Side-chain substitutions in a minibinder against hemerythrin

The target was hemerythrin from Sipunculidae: GFPVPDPFIWDASFKTFYDDLDNQHKQLFQAILTQGNVGGATAGDNAYACLVAHFLFEEAAMQVAKYGGYGAHKAAHEEFLGKVKGGSADAAYCKDWLTQHIKTIDFKYKGKL

The starting binder had the sequence: QTLEEEDIKKLKEAVKFAEEKYKNGELPFPPYSIENFIKYFEKKIGKDDPELFKKIKKLLLEQ

Modelled complex:
């Protein structure tokens, strides 16, 4: 898989070239970095809130563009959110998941939104 | 797959939830705002589908 940044800071290798989405991705990196563990009562709620808002926006963007990969992409989001909400997604898991998700699944929508 | 009103309402509620986290000091940065989302959809469909854009904007701005 793709290397996970250490420290966990967004860099240009993660560019989707959609400013709104790239800015939201930067915030997700910050949420995961500052929280440590995503599953904590208060801290987990913060990362979860940011993730839910970002995923719903990204999905809406895919729908207005009529992007053919919408269904599979949404399913990946739902699977991850279930682990975060259920408390089984520690910081290392979330860093790896976000890294792979952006560079494999998000990158499929480059030029299509 | 058609963008539904429920999807936009869920987005609005998620942003409001994150905004409350920011206001009470739990989130260290402000979430991406409703205004930013409106600007995005205006740029993407404002000219090509103005009725859909107006509907999205209305749903995002509802209390």
């Amino acid at each position: 898989g793709f290397p996970v940044p250490d420290p966990f800071i967004w860099d240009a290798s993660f560019k989707t070239f959609y400013d709104d989405l790239d800015n939201q991705h930067k915030q997700l990196f910050q949420a995961i970095l500052t929280q440590g563990n995503v599953g904590g009562a208060t801290a987990g709620d913060n990362a979860y809130a940011c993730l839910v808002a970002h995923f719903l926006f990204e999905e809406a963007a895919m729908q207005v563009a009529k992007y053919g990969g919408y269904g599979a992409h949404k399913a990946a989001h739902e699977e991850f959110l279930g682990k975060v909400k259920g408390g089984s997604a520690d910081a290392a898991y979330c860093k790896d998941w976000l890294t792979q998700h952006i560079k494999t699944i998000d990158f499929k929508y480059k030029g299509k939104l | 797959q058609t963008l539904e009103e429920e999807d936009i309402k869920k987005l609005k509620e998620a942003v409001k939830f994150a905004e409350e986290k920011y206001k009470n000091g739990e989130l260290p940065f402000p979430p991406y705002s409703i205004e930013n989302f409106i600007k995005y959809f205006e740029k993407k469909i404002g000219k090509d589908d103005p009725e859909l854009f107006k509907k999205i904007k209305k749903l995002l701005l509802e209390q």

All structures and binding effects were computed, not measured.

With L3N applied to the starting binder, predicted binding was greatly reduced. L3, in the N-terminal loop, had packed against target A60 and Q63. Asparagine made no steady contact, the pose shifted, and binder T2 lost its backbone hydrogen bond to target Q63. The hydrophobic leucine probably anchored this end of the chain.

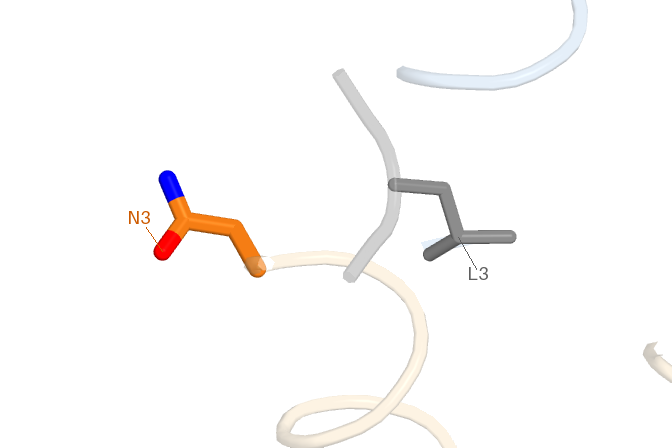
L3N, with the old binder laid onto the new pose and no target residue near enough to draw; close-ups show old side chains gray, new ones orange and target residues blue. These views use one predicted model apiece and draw its polar contacts as dashes; the description keeps to bonds found in a majority of the models.

For E26N, the predicted binding verdict was neutral. Both residues at this loop position hydrogen-bonded to target N46 through the backbone, which probably explains the tolerance. The starting design remained the running best.

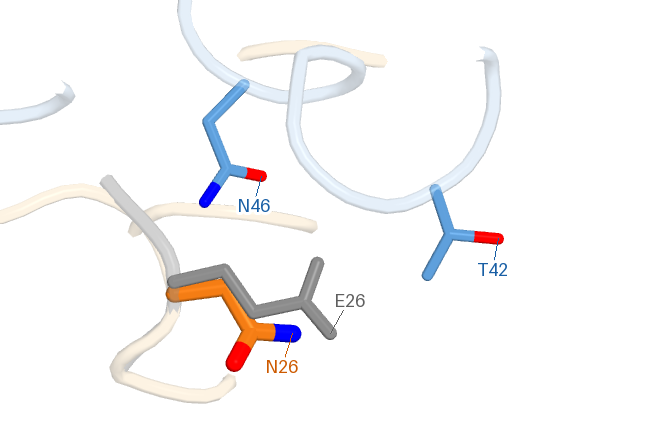
E26N beside target T42 and N46.

In silico, the affinity of T2S/L11I improved over the running best. Serine kept the backbone bond to target Q63. In helix 1, leucine had rested on target L56 and F57, whereas the β-branched isoleucine only grazed L56 and A60. Meanwhile, binder K10 gained contact with target L56, and binder Y32 with target F57. Neither substitution could be credited alone, and both were carried forward.

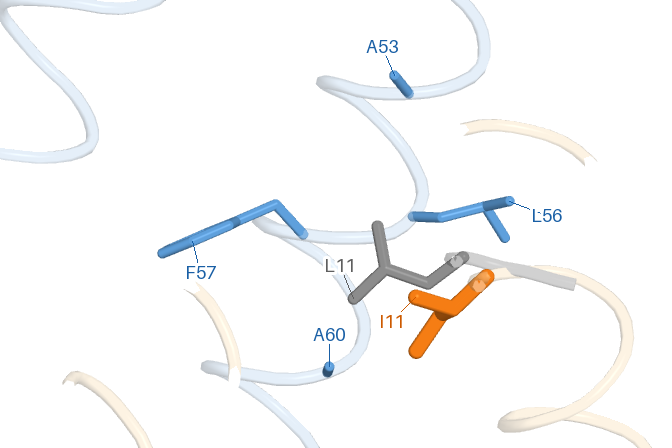
L11I beside target A53, L56, F57 and A60.

Modelling placed P30D/F41A far below the running best, with no reliable pose. The backbone of loop residue P30 had bonded to target Q27, and F41 in helix 2 had covered target A60 and V64. Either loosening the loop or removing the aromatic ring could have been responsible.

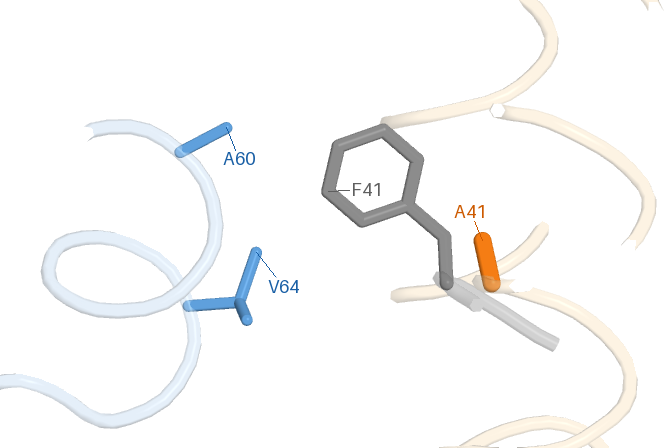
F41A laid onto the earlier pose, beside target A60 and V64.

The prediction for L27V/N36V was that binding fell sharply. Valine at loop position 27 still touched target N46, and V36 in helix 2 packed on target F57, which asparagine had only brushed. However, binder A14 lost target V52, and binder P30 and Y32 lost hydrogen bonds to target Q27 and D20. The new hydrophobic contact apparently could not offset disturbances elsewhere.

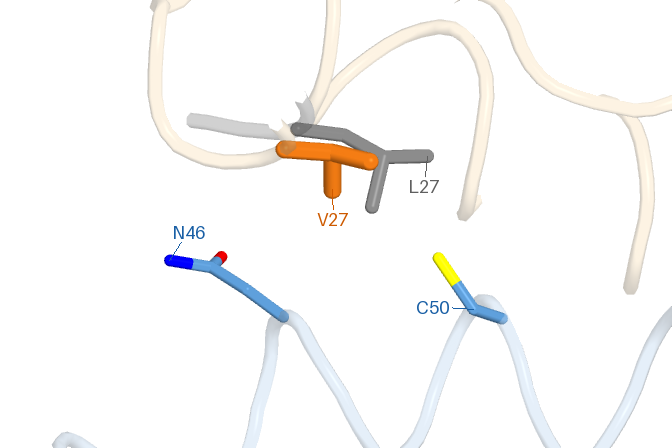
L27V beside target N46 and C50.

With Y32F applied, predicted binding was enhanced. The loop tyrosine had hydrogen-bonded to target D20 and lain against D20, N23, Q24 and F57. Phenylalanine gave up those bonds and settled on target A53 and F57, while binder K21 gained packing on target N46 and A49. Removing the hydroxyl probably let the ring favor a less polar site. This candidate became the running best.

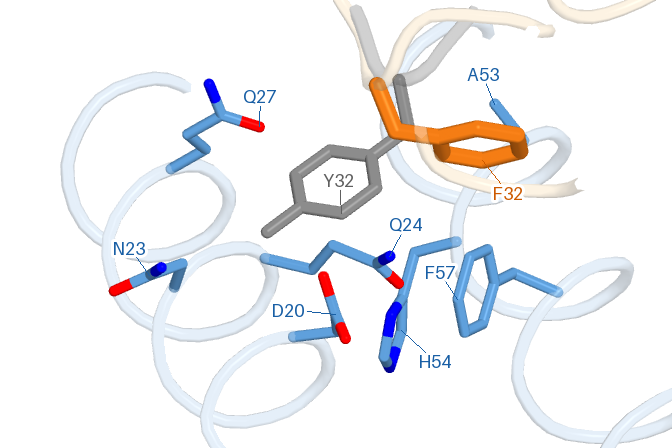
Y32F among target D20, N23, Q24, Q27, A53, H54 and F57.

For S2E/D7Q, the computed verdict was strongly unfavorable. Q7 in helix 1 formed a hydrogen bond to target Q63, which aspartate had scarcely reached, but E2 lost serine's backbone bond to that same residue. Binder K21 also lost its bond to target N46, and helix 2 lost some packing. The new hydrogen bond thus came with losses across the interface.

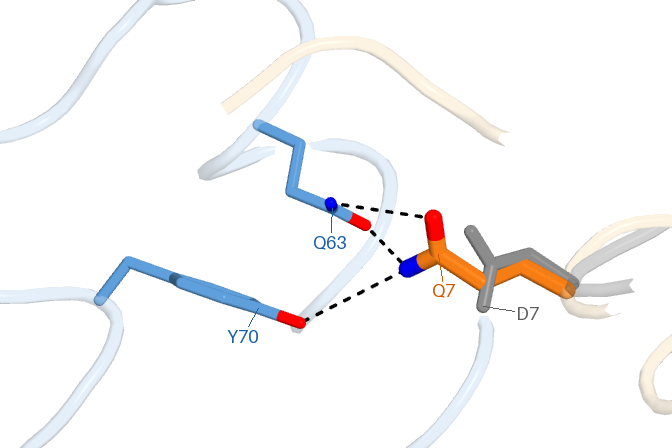
D7Q beside target Q63 and Y70.

In silico, the affinity of F32S/F41Y declined steeply, and no dependable pose emerged. Serine removed the ring that had covered target A53 and F57, while tyrosine added a hydroxyl at the position facing target A60, A61 and V64. Both plausibly suited these nonpolar patches poorly, though their effects were not separated.

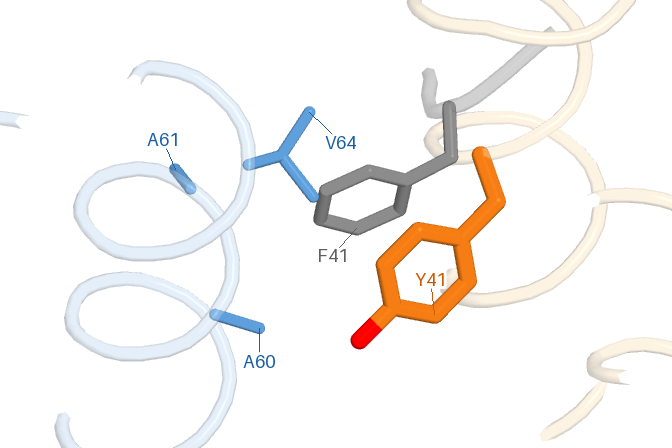
F41Y beside target A60, A61 and V64.

Modelling put S2H/F29R far below the running best. Histidine preserved the backbone bond to target Q63. In the central loop, F29 had packed against target Q27, Q30, A31 and C50, but arginine only skimmed Q27, and binder K21 lost its bond to target N46. Exchanging a well-seated ring for a flexible, charged chain was the likelier cause.

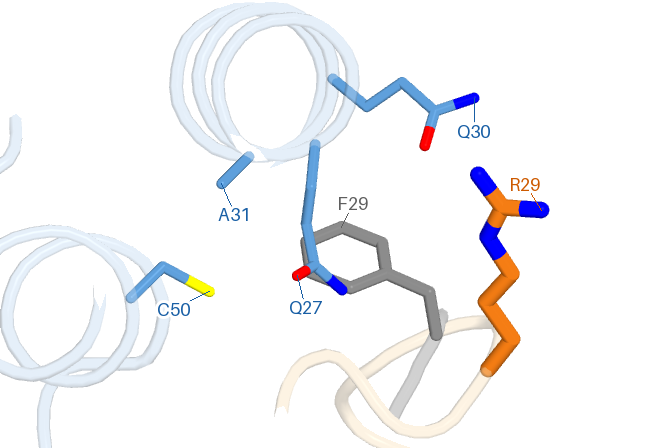
F29R beside target Q27, Q30, A31 and C50.

For I11E/K21L, the call was a large predicted drop in binding, without a credible pose. Both positions lay in helix 1. Glutamate put a charge where isoleucine had met target L56. Leucine could not reproduce the hydrogen bond to target N46 made by lysine, which had also packed on target D45 and A49. Either mismatch might have sufficed.

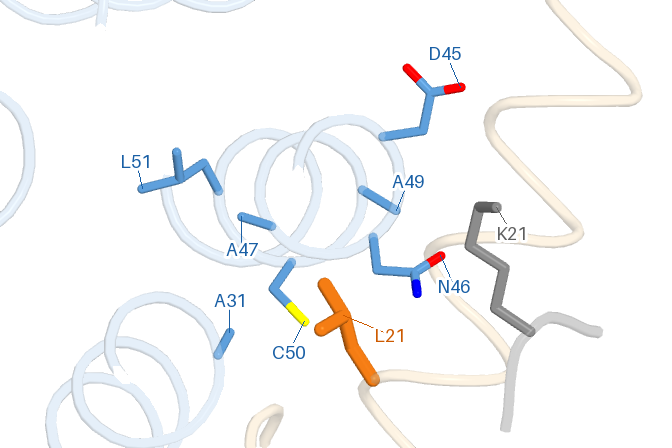
K21L laid onto the earlier pose, near target D45, N46, A49 and C50.

With A14V/L27N applied, predicted binding was reduced. A14 in helix 1 had sat against target A53, but the larger valine found no stable contact. The binder adopted a different pose, with N27 on target V64, whereas leucine had touched N46 and C50. Crowding at position 14 or lost hydrophobic packing at 27 may have displaced it.

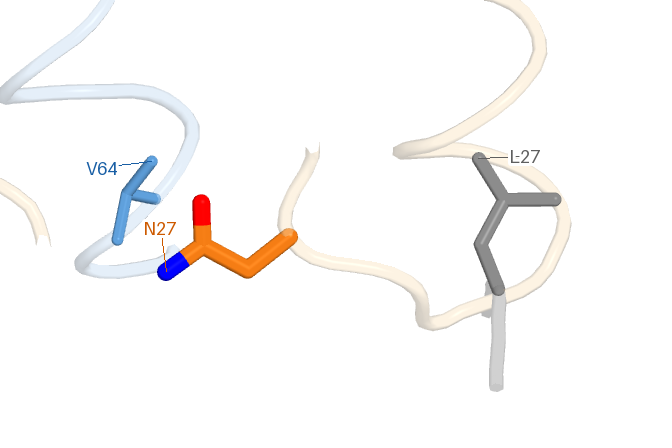
L27N beside target V64, with the old binder laid onto the new pose.

For L3V/K10E, the predicted verdict was strongly unfavorable, and no pose could be trusted. L3 had packed on target A60, and K10 in helix 1 on target L56. Valine shortened the first contact's reach, and glutamate reversed the charge at the second. The earlier L3N result made position 3 a reasonable suspect.

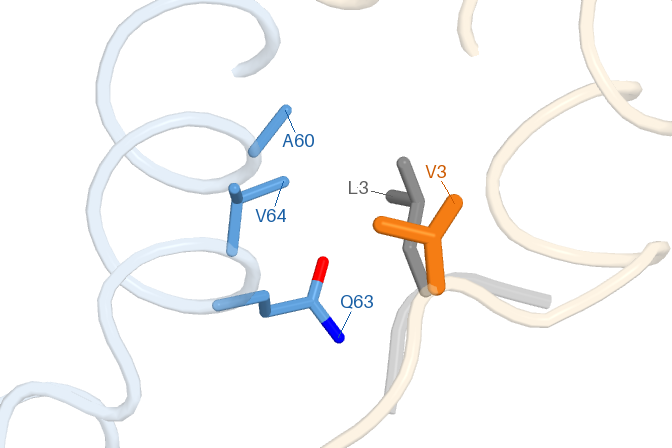
L3V beside target A60, Q63 and V64.

In silico, the affinity of the reversion I11L declined greatly relative to the running best. Leucine touched more of the target, adding A53 and F57 to L56, yet binder K21 lost its contacts with target D45, N46 and A49. Isoleucine's shape perhaps let helix 1 sit better along its whole length. This isolated comparison supported I11 as a contributor to the earlier gain.

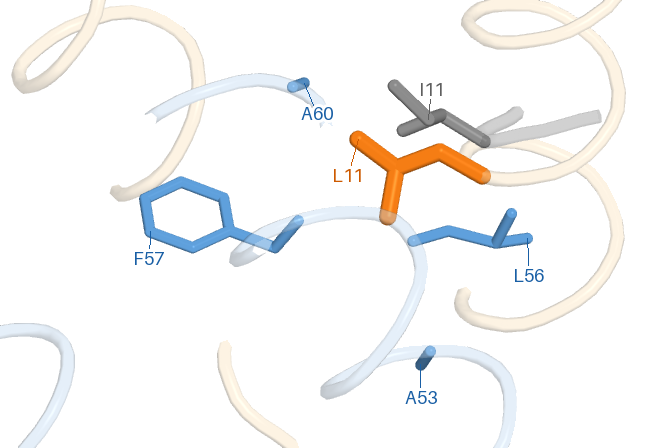
I11L beside target A53, L56, F57 and A60.

Modelling placed A18V/F37T above the running best. In helix 1, A18 had hardly reached target A49, whereas valine packed on both A49 and C50. In helix 2, the smaller T37 kept target F57 but gave up A60. Binder F32 gained packing on target Q24 and a backbone bond to Q27. Filling one gap while relieving bulk elsewhere may have improved the fit, and the pair was carried forward together.

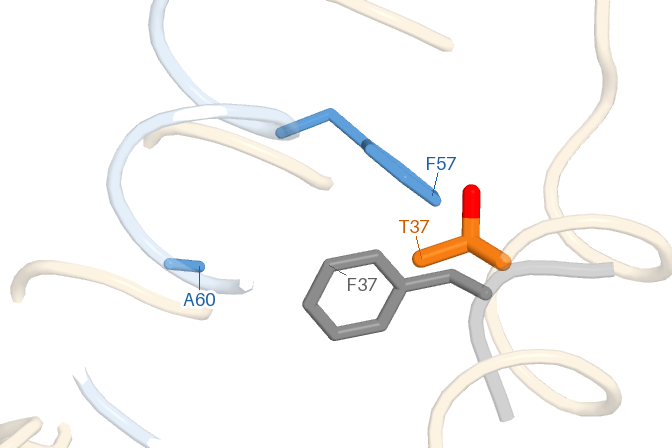
F37T beside target F57 and A60.

The prediction for K10D was essentially unchanged binding, so the running best stood. Aspartate made only glancing contact with target L56, on which lysine had packed, suggesting that this contact mattered little. Tolerance of an acid here also pointed toward L3V in the earlier L3V/K10E result, although the acid and the background differed.

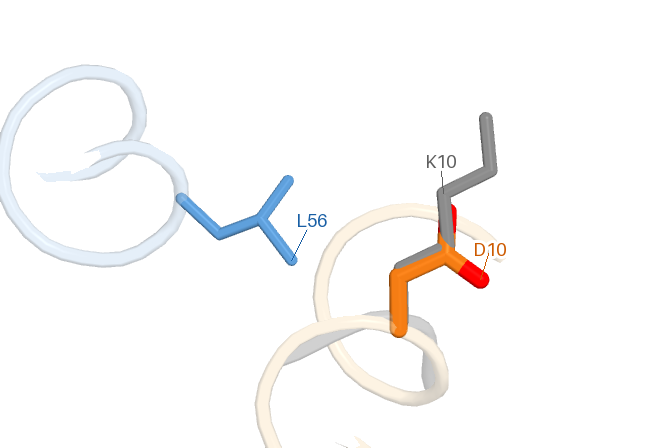
K10D beside target L56.

With P31N applied, predicted binding was greatly reduced, and no convincing pose remained. P31 had only lightly touched target Q27, so direct contacts did not explain the loss. Proline restricts the backbone and may have held the loop in shape for binder F29 and F32.

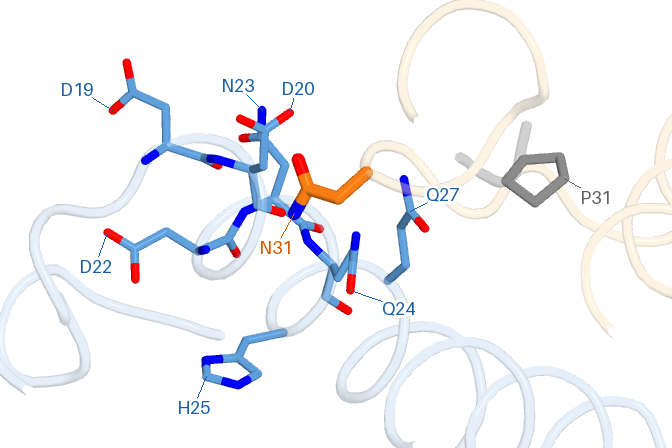
P31N laid onto the earlier pose, near target D20, N23, Q24 and Q27.

The best design overall carried T2S/L11I/A18V/Y32F/F37T. It had a confidently modelled interface and was predicted to bind far better than the start.

Its sequence was: QSLEEEDIKKIKEAVKFVEEKYKNGELPFPPFSIENTIKYFEKKIGKDDPELFKKIKKLLLEQ

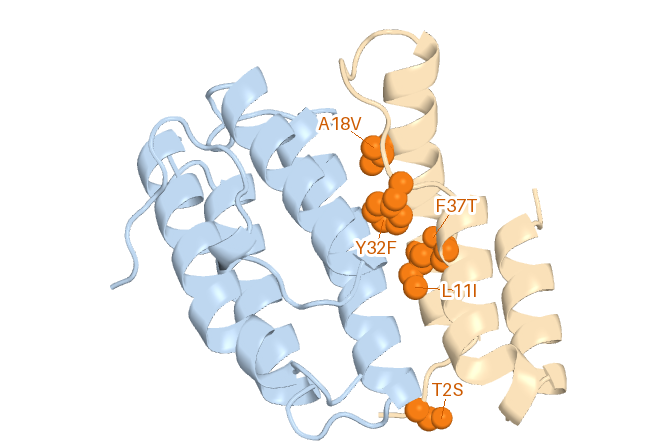
The final complex, with the target pale blue, the binder pale orange and side chains differing from the start as orange spheres.

The predictions favored well-fitted hydrophobic side chains along the target helix running from A49 to V64. On the binder, these were leucine at 3 against target A60 and Q63, isoleucine at 11 against L56, a small alanine at 14 against A53, and valine at 18 against A49 and C50, accompanied by threonine at 37 against F57. Binder Y40 and F41 covered target F57, A60, A61 and V64. The central loop was best with L27, P30 and P31 retained and phenylalanines at 29 and 32, the former on target Q27, Q30, A31 and C50 and the latter on Q24, A53, H54 and F57.

Polar contacts completed the interface: binder K21 bonded to target G44 and N46, the backbone at binder 2 and 26 to target Q63 and N46, and binder K43 formed a salt bridge with target D20. Binder positions 10 and 26 tolerated the polar replacements tested singly. The predictions argued against asparagine at 3 or 31, leucine at 11 and a hydroxyl on the ring at 32. Less certainly, since the evidence came from paired substitutions, they disfavored replacing F29 or F41, and adding contacts at the expense of those made by K21.